The surface this nanobody covers, on a thioesterase from Verrucomicrobiota, is formed mainly by helices and their neighbouring loops. It mixes hydrophobic side chains with exposed acidic and basic ones.

The target sequence, possibly a single domain of the enzyme, is: MSLLKNIHAKFTTILQVRPDDIDMNKHVHSSRYLDYVLAARFDQMERCYKMPMQSFLDIGLSWYIKTSHIEFIRPLKINDHFSVTTNIESFYNKGVKIEFEINRKENNKICSKGFMDCSLIDINSGRSITIPDDIKKLYEI

The starting binder is: QVQLQESGGGLVQAGGSLRLSCAASGSLSSGYLAGWYRQAPGKQREFVAISLGEYTRAAGSVKGRFTISRDNAKNTVYLQMNSLEPEDTAVYYCNVIRGGQEYWGQGTQVTVSA

Predicted starting complex, target first:
């Protein structure tokens, strides 16, 4: 077991279900859960890492979701407040795996969990790049 | 806990060059975002240049004239300023982001005379 496994902290963002997120069953539509994760991750990049997406864009780089996996365990409902907690699970050659968990604030019950695999893209070429060690080190907090 | 100290400012004639240095009190091994910002009297602070590893960018107003660089062995970030103009007159600040923390230097004055 590597001592370096604990170099990626978990960060949390609190959000609230919006009326337009609700389907006819008065539950949050499944398609909105990834939007919550993305909003939370953007908040965490800026607030926790001090590296908002704009900082990458300014130097010609962008993060792109390649794949995602999401489990729907308990539905979120109108007016629910919920937490979105994310952490980096690992870096690999051209990507990063980010785990997430969504919990209802009222009772701390898990509503959703999963992961995203993201690639770092050079905006000028449109190609994925090997993630530089400088970037990996930036996220060791 | 990183402390930053800028140096290399001063008075220079238009068309001249200066090299600013930003020395860090701790190791600045890989994994940090470095930047230079400037503030003229009565103006808001503005972006000049940033560096993240090998990737760099400069503001449009200084593109082609100013270059950010770094030497991790010396724990130092540089701003090479060429073809200076009176409008470049400002206090220049070094900025480093590392480990979720943001650090600022105290600034160095650059004055460009006509």
């Amino acid at each position: 077991m590597s001592l370096l496994k604990n170099i990626h902290a978990k960060f949390t963002t609190i959000l609230q279900v919006r009326p337009d997120d609700i389907d006819m069953n008065k539950h949050v539509h499944s398609s909105r859960y990834l939007d919550y994760v993305l909003a939370a991750r953007f908040d965490q990049m800026e607030r926790c890492y001090k590296m908002p997406m704009q900082s990458f864009l300014d130097i010609g780089l962008s993060w792109y979701i390649k794949t995602s996996h999401i489990e729907f365990i308990r539905p979120l409902k109108i007016n629910d407040h919920f937490s979105v907690t994310t952490n980096i699970e690992s870096f690999y050659n051209k990507g990063v795996k980010i785990e997430f968990e969504i919990n209802r604030k009222e009772n701390n019950k898990i509503c959703s969990k999963g992961f995203m695999d993201c690639s770092l893209i050079d905006i000028n070429s449109g190609r994925s790049i090997t993630i530089p060690d400088d970037i990996k080190k930036l996220y060791e907090i | 806990q990183v402390q930053l100290q800028e140096s290399g400012g001063g008075l220079v004639q238009a068309g001249g060059s200066l090299r600013l240095s930003c020395a860090a009190s701790g190791s600045l091994s890989s994994g940090y975002l470095a930047g230079w910002y400037r503030q003229a009297p009565g103006k808001q602070r503005e972006f000049v240049a940033i560096s993240l590893g090998e990737y760099t960018r400069a503001a449009g107003s200084v593109k082609g004239r100013f270059t950010i660089s770094r030497d991790n062995a010396k724990n130092t970030v540089y701003l090479q300023m060429n073809s200076l103009e009176p409008e470049d007159t400002a206090v220049y600040y070094c900025n480093v982001i590392r480990g979720g923390q943001e650090y600022w230097g105290q600034g160095t004055q650059v004055t460009v005379s006509a």

Residues are numbered sequentially along each chain, without an antibody numbering scheme. Every structure and every change in binding described here is computed, and none is measured.

At the start, the binder's CDR2 sits against target Ile59 and nearby hydrophobic residues, CDR1 reaches Asp134 and Met51, and CDR3 meets Lys50. Each variant is built from, and compared with, the best design so far, called the incumbent.

The R57N variant's affinity for the target is estimated to be far higher than that of the starting design. In CDR2, Arg57 hydrogen-bonds to the backbone of target Asp58 and lies against Asp58 and Ile59. Asparagine keeps the bond and the Asp58 contact but lets go of Ile59. Meanwhile, binder Ile50 reaches Asp58, and binder Ser30 trades its Asp134 contact for a hydrogen bond to Lys137. A compact side chain may let the loops settle better, and this variant becomes the incumbent.

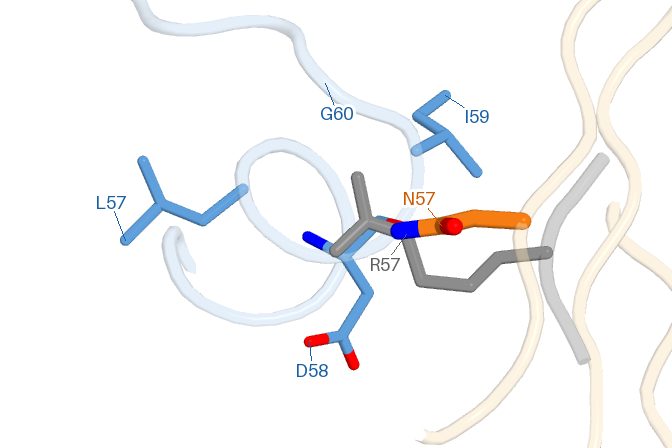
R57N beside target Asp58 and Ile59, with the old side chain gray, the new one orange and the target's residues blue. Here and below, any dashes link polar atoms that lie close in one sampled model; a bond that most other predictions lack is treated as absent in the text.

Put simply, Y55W is predicted to make this binder stick to the target much less tightly. Tyr55, in CDR2, rests among target Ile59, Leu61, Ile129 and Pro132. With tryptophan, the binder has no reliable modelled position on the target. The larger ring system may not fit this hydrophobic patch, and tyrosine stays.

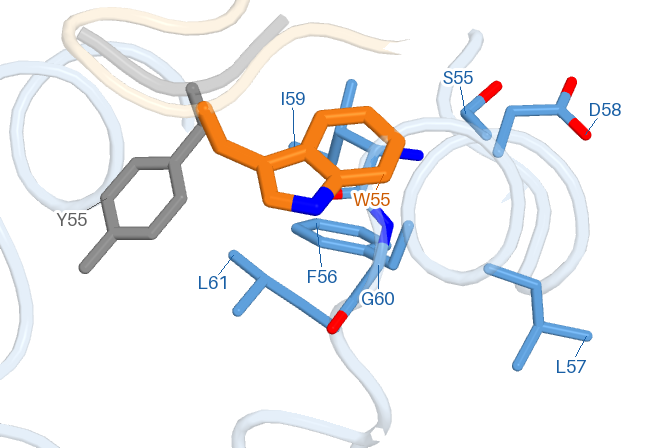
Y55W, laid onto the earlier design's pose, near target Ile59 and Leu61.

Pairing T56S with I97V is worth a look, because it is computed to improve binding. In CDR2, Thr56 has no steady contact, while serine just brushes target Ile59. In CDR3, valine leans on target Lys50 as isoleucine did. Elsewhere, binder Ile50 gains Ser55, Asn57 gains Ile59 and Glu102 gains Lys50, although Tyr55 loses Ile129. Slightly smaller side chains may allow a closer approach, but neither swap can be credited alone. Both are carried forward.

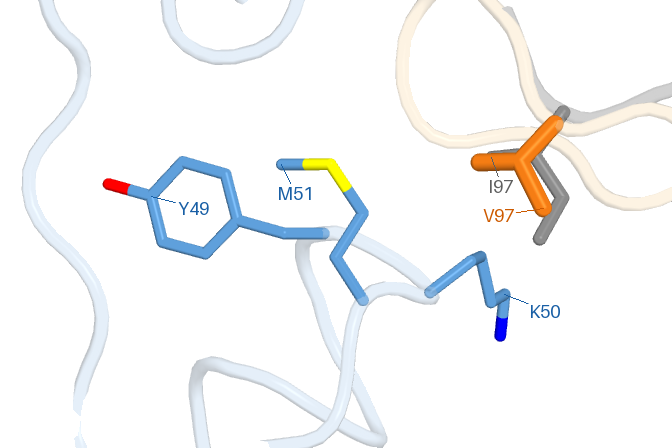
I97V beside target Tyr49, Lys50 and Met51.

The S30T variant is built from the new incumbent, and its predicted binding is neither stronger nor weaker. Serine and threonine both offer a hydroxyl from CDR1, and both hydrogen-bond to target Lys137. Binder Tyr55 regains Ile129, to no evident benefit. The added methyl group seems to matter little, so serine remains.

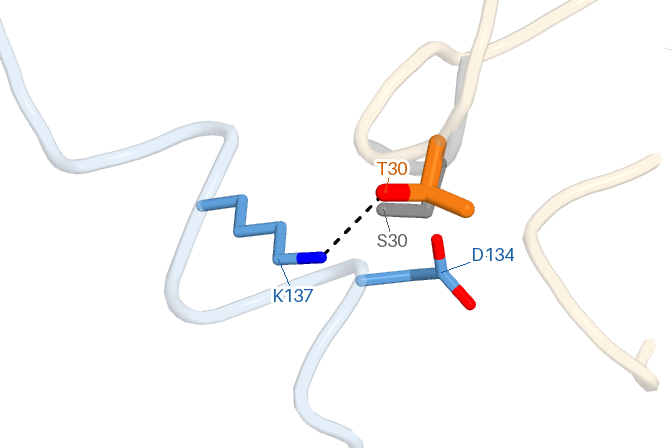
S30T beside target Asp134 and Lys137.

The Y32R variant's affinity is estimated to be far lower than the incumbent's. Either residue at this CDR1 position only grazes target Leu138, and binder Tyr55 again picks up Ile129, so the contacts do not explain the drop. The tyrosine may support the shape of its own loop, and it is retained.

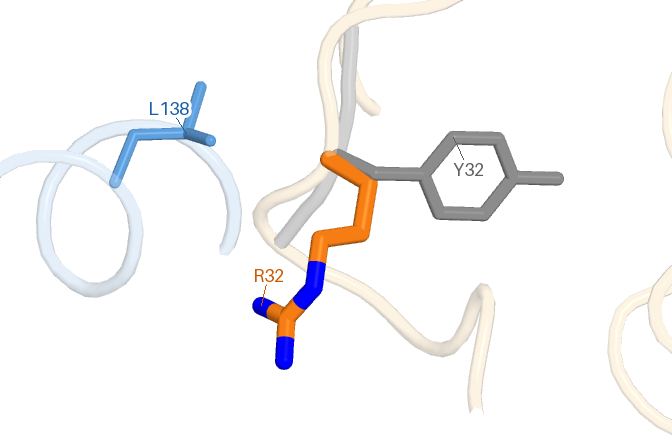
Y32R beside target Leu138.

In plain terms, G100F is expected to make the binder hold the target more tightly. Gly100, in CDR3, only skims target Cys48, Tyr49, Lys50 and Ile141. Phenylalanine settles against Ala9, Phe11, Tyr49, Tyr139 and Ile141. Its ring probably buries a hydrophobic, partly aromatic surface that glycine leaves uncovered. This variant takes over as the incumbent.

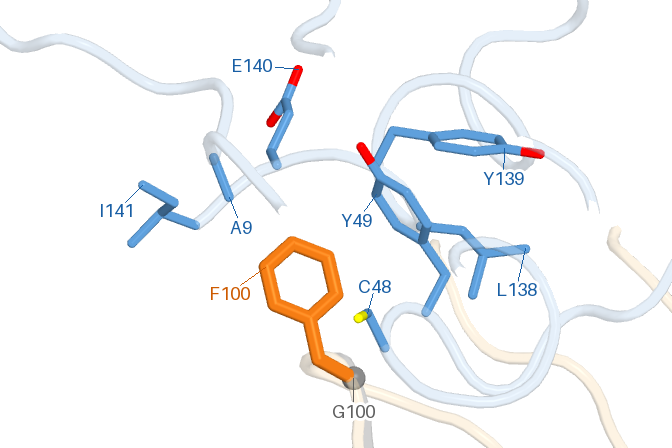
G100F among target Ala9, Tyr49, Tyr139 and Ile141.

The combination of I50T and E102D merits a look, because it sharply impairs predicted binding. Ile50, in CDR2, lies across target Ser55, Asp58 and Ile59, while Glu102, in CDR3, sits against Lys50. The variant finds no dependable placement. Threonine offers less hydrophobic surface and aspartate has a shorter reach, so either or both could be responsible. Neither is kept.

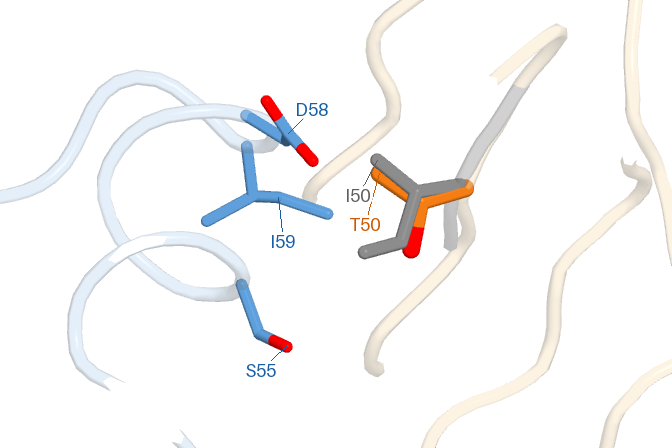
I50T, laid onto the earlier design's pose, beside target Ser55, Asp58 and Ile59.

Made from the same incumbent, the L33N variant is modelled as a much weaker binder. By this stage Leu33, in CDR1, makes only glancing contact with target Ser55 and Leu138, yet with asparagine the whole binding arrangement becomes uncertain. A short polar amide may be a poor substitute for a hydrocarbon chain here. The swap is dropped.

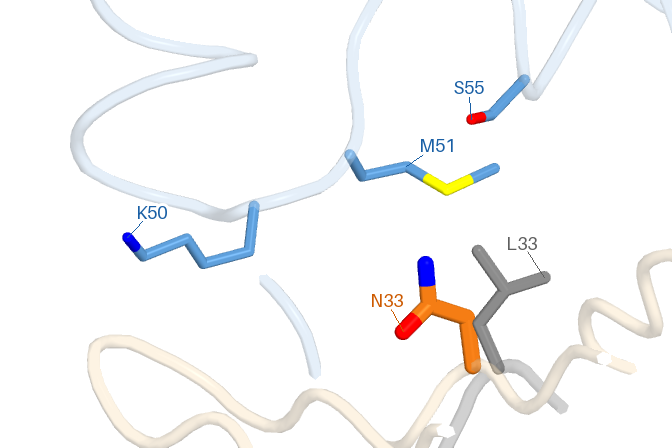
L33N near target Lys50, Met51 and Ser55.

With I50Q and S56A together, affinity is estimated to fall far below the incumbent's. These CDR2 swaps replace Ile50, which covers target Ser55, Asp58 and Ile59, and Ser56, which brushes Ile59. No trustworthy complex emerges. Both polar replacements for Ile50 coincide with large predicted losses, which suggests a need for hydrophobic bulk, but neither is tested alone. The incumbent stands.

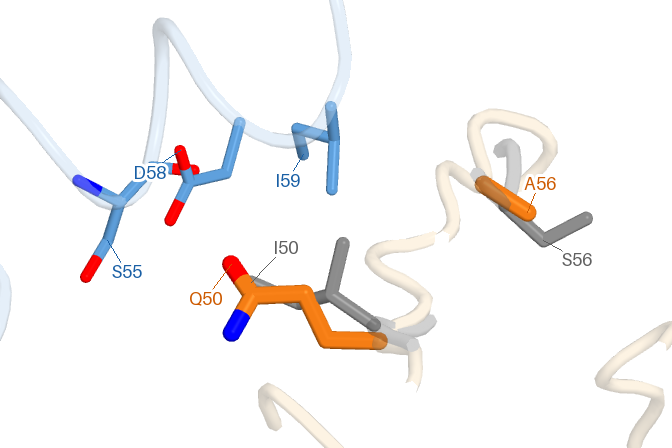
I50Q and S56A near target Ser55, Asp58 and Ile59.

Simply put, L33K is predicted to make the binder stick more tightly. Where leucine skims target Ser55 and Leu138, lysine rests against Met51. Its long hydrocarbon stem can probably reach the methionine while the charged tip stays in water, something the short asparagine could not do. Lys33 joins the incumbent.

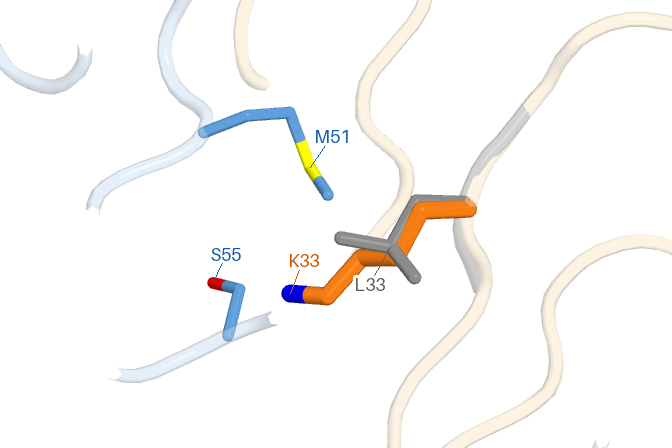
L33K beside target Met51 and Ser55.

E102H is worth examining, because it is computed to impair binding severely. Glu102 lies against target Lys50, and with histidine the binder's placement is unresolved. Losing a negative charge beside the lysine is a plausible cause. The earlier aspartate kept that charge, so reach may matter too, though that variant also carried I50T. Glutamate stays.

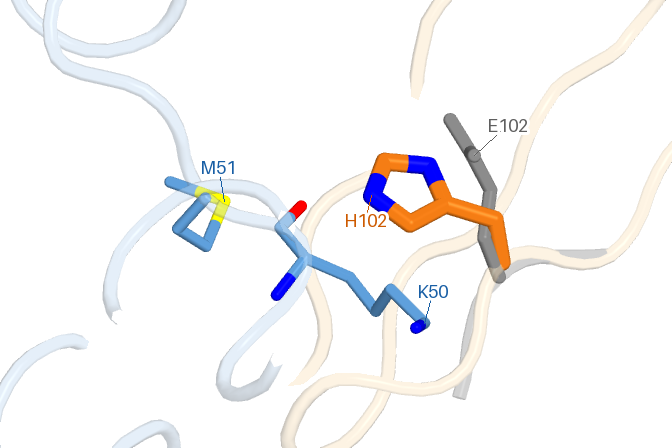
E102H, laid onto the earlier design's pose, near target Lys50 and Met51.

The variant carrying G31N and G53R is, by prediction, a far weaker binder than the incumbent. Gly31, in CDR1, hydrogen-bonds through its backbone to target Asp134, which Gly53, in CDR2, lightly touches. With both replaced, no convincing complex forms. The new side chains may crowd this helix, although their effects cannot be separated. Both glycines are retained.

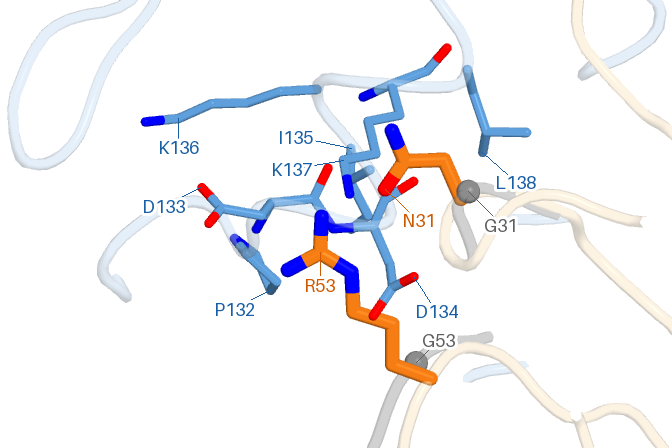
G31N and G53R, laid onto the earlier design's pose, near target Asp134, Lys137 and Leu138.

The G31Y variant's affinity is estimated to be lower than the incumbent's. Tyrosine lies against target Asp134 and Lys137, but glycine's backbone hydrogen bond is gone. Binder Ser30 switches its bond from Lys137 to Asp134, while Leu52 loses Asp134 and Val97 loses Met51. The ring seems to make its contacts by displacing the binder, and the swap is set aside.

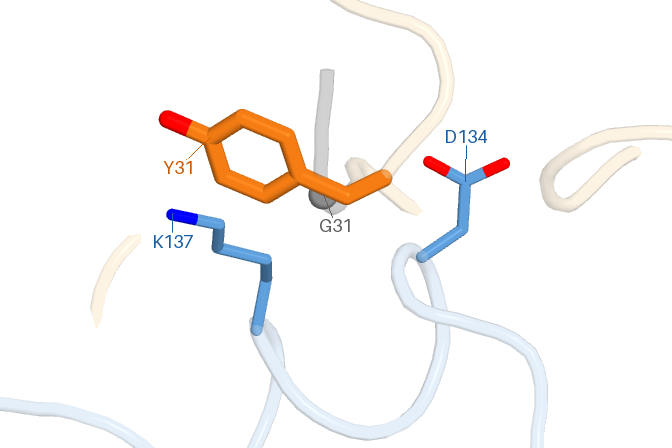
G31Y beside target Asp134 and Lys137.

In short, F100K is expected to loosen the binder's grip. Phe100 now touches target Ala9, Phe11, Tyr49, Tyr139, Glu140 and Ile141. Lysine keeps Phe11 and Tyr49 and hydrogen-bonds to the Glu140 backbone, but gives up the rest. That bond apparently cannot repay the lost hydrophobic coverage, so phenylalanine remains.

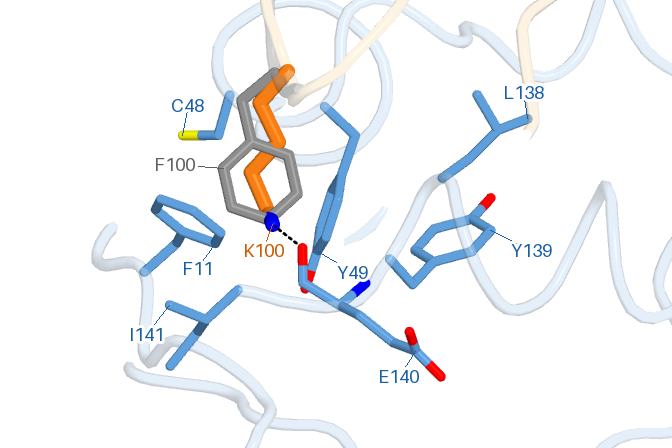
F100K among target Phe11, Tyr49, Tyr139, Glu140 and Ile141.

V97I with F100G deserves a look, because it impairs modelled binding. Both swaps restore starting residues in CDR3. Isoleucine keeps target Lys50 but lacks valine's contact with Met51, and glycine only skirts the patch that phenylalanine fills. The result fits the earlier gain from G100F alone, though isoleucine's share is unknown. Neither reversal is adopted.

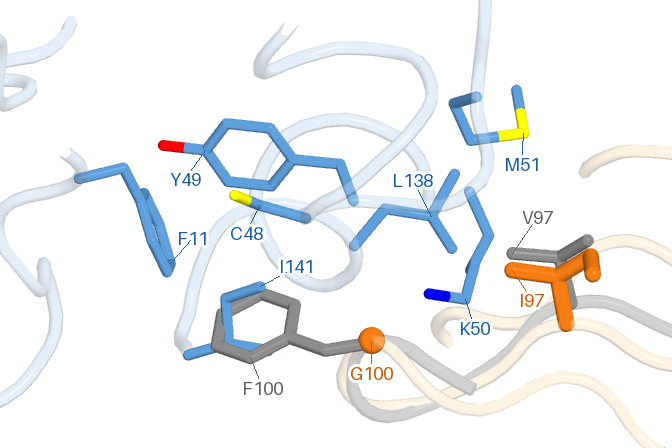
F100G and V97I near target Tyr49, Lys50, Met51 and Ile141.

The G31K variant, also built from the incumbent, is predicted to be much the weaker binder. Lysine might seem a natural partner for target Asp134, but replacing the glycine that bonds to it leaves the binder without a credible placement. As with asparagine and tyrosine, there may be too little room for a side chain, or the loop may need glycine's flexibility. Gly31 stays.

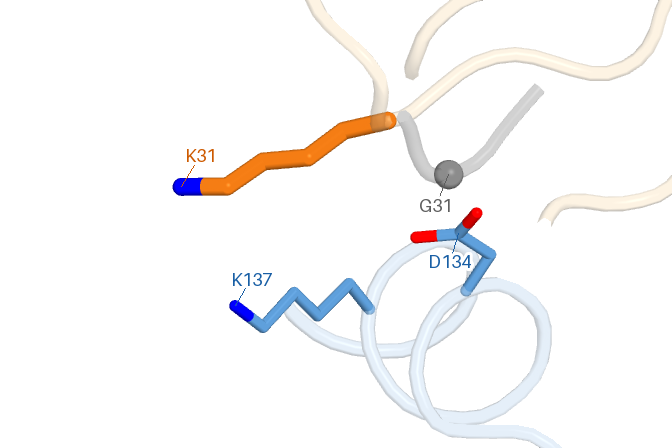
G31K near target Asp134 and Lys137.

The best design overall carries L33K, T56S, R57N, I97V and G100F. It is predicted to bind far better than the starting design, with a confidently modelled interface.

Its sequence is: QVQLQESGGGLVQAGGSLRLSCAASGSLSSGYKAGWYRQAPGKQREFVAISLGEYSNAAGSVKGRFTISRDNAKNTVYLQMNSLEPEDTAVYYCNVVRGFQEYWGQGTQVTVSA

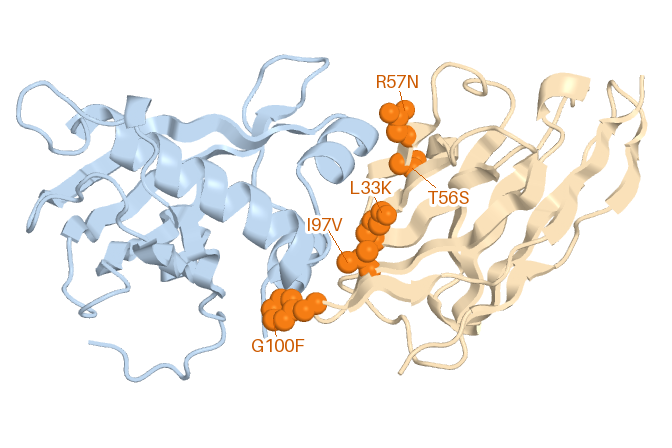
The whole final complex, with the target pale blue, the binder pale orange and the side chains that differ from the start as orange spheres.

For this target, the predictions favor hydrophobic coverage bordered by well-placed polar groups. In CDR3, they favor an aromatic ring at binder position 100 for the patch around target Phe11, Tyr49 and Tyr139, with Val97 and Glu102 against Lys50. In CDR2, Ile50 and Tyr55 cover target Ile59, Leu52 meets Ile135 and Leu138, and a compact asparagine at 57 bonds to the Asp58 backbone. In CDR1, they favor a small hydroxyl at 30 for Lys137, glycine at 31 for Asp134, and a long lysine at 33 for Met51.

The predictions argue against adding a side chain at binder position 31, and against arginine at 32, asparagine at 33, tryptophan at 55, glycine or lysine at 100, and histidine at 102. Polar residues at 50, arginine at 53 and aspartate at 102 also look risky, though each is seen only alongside another swap.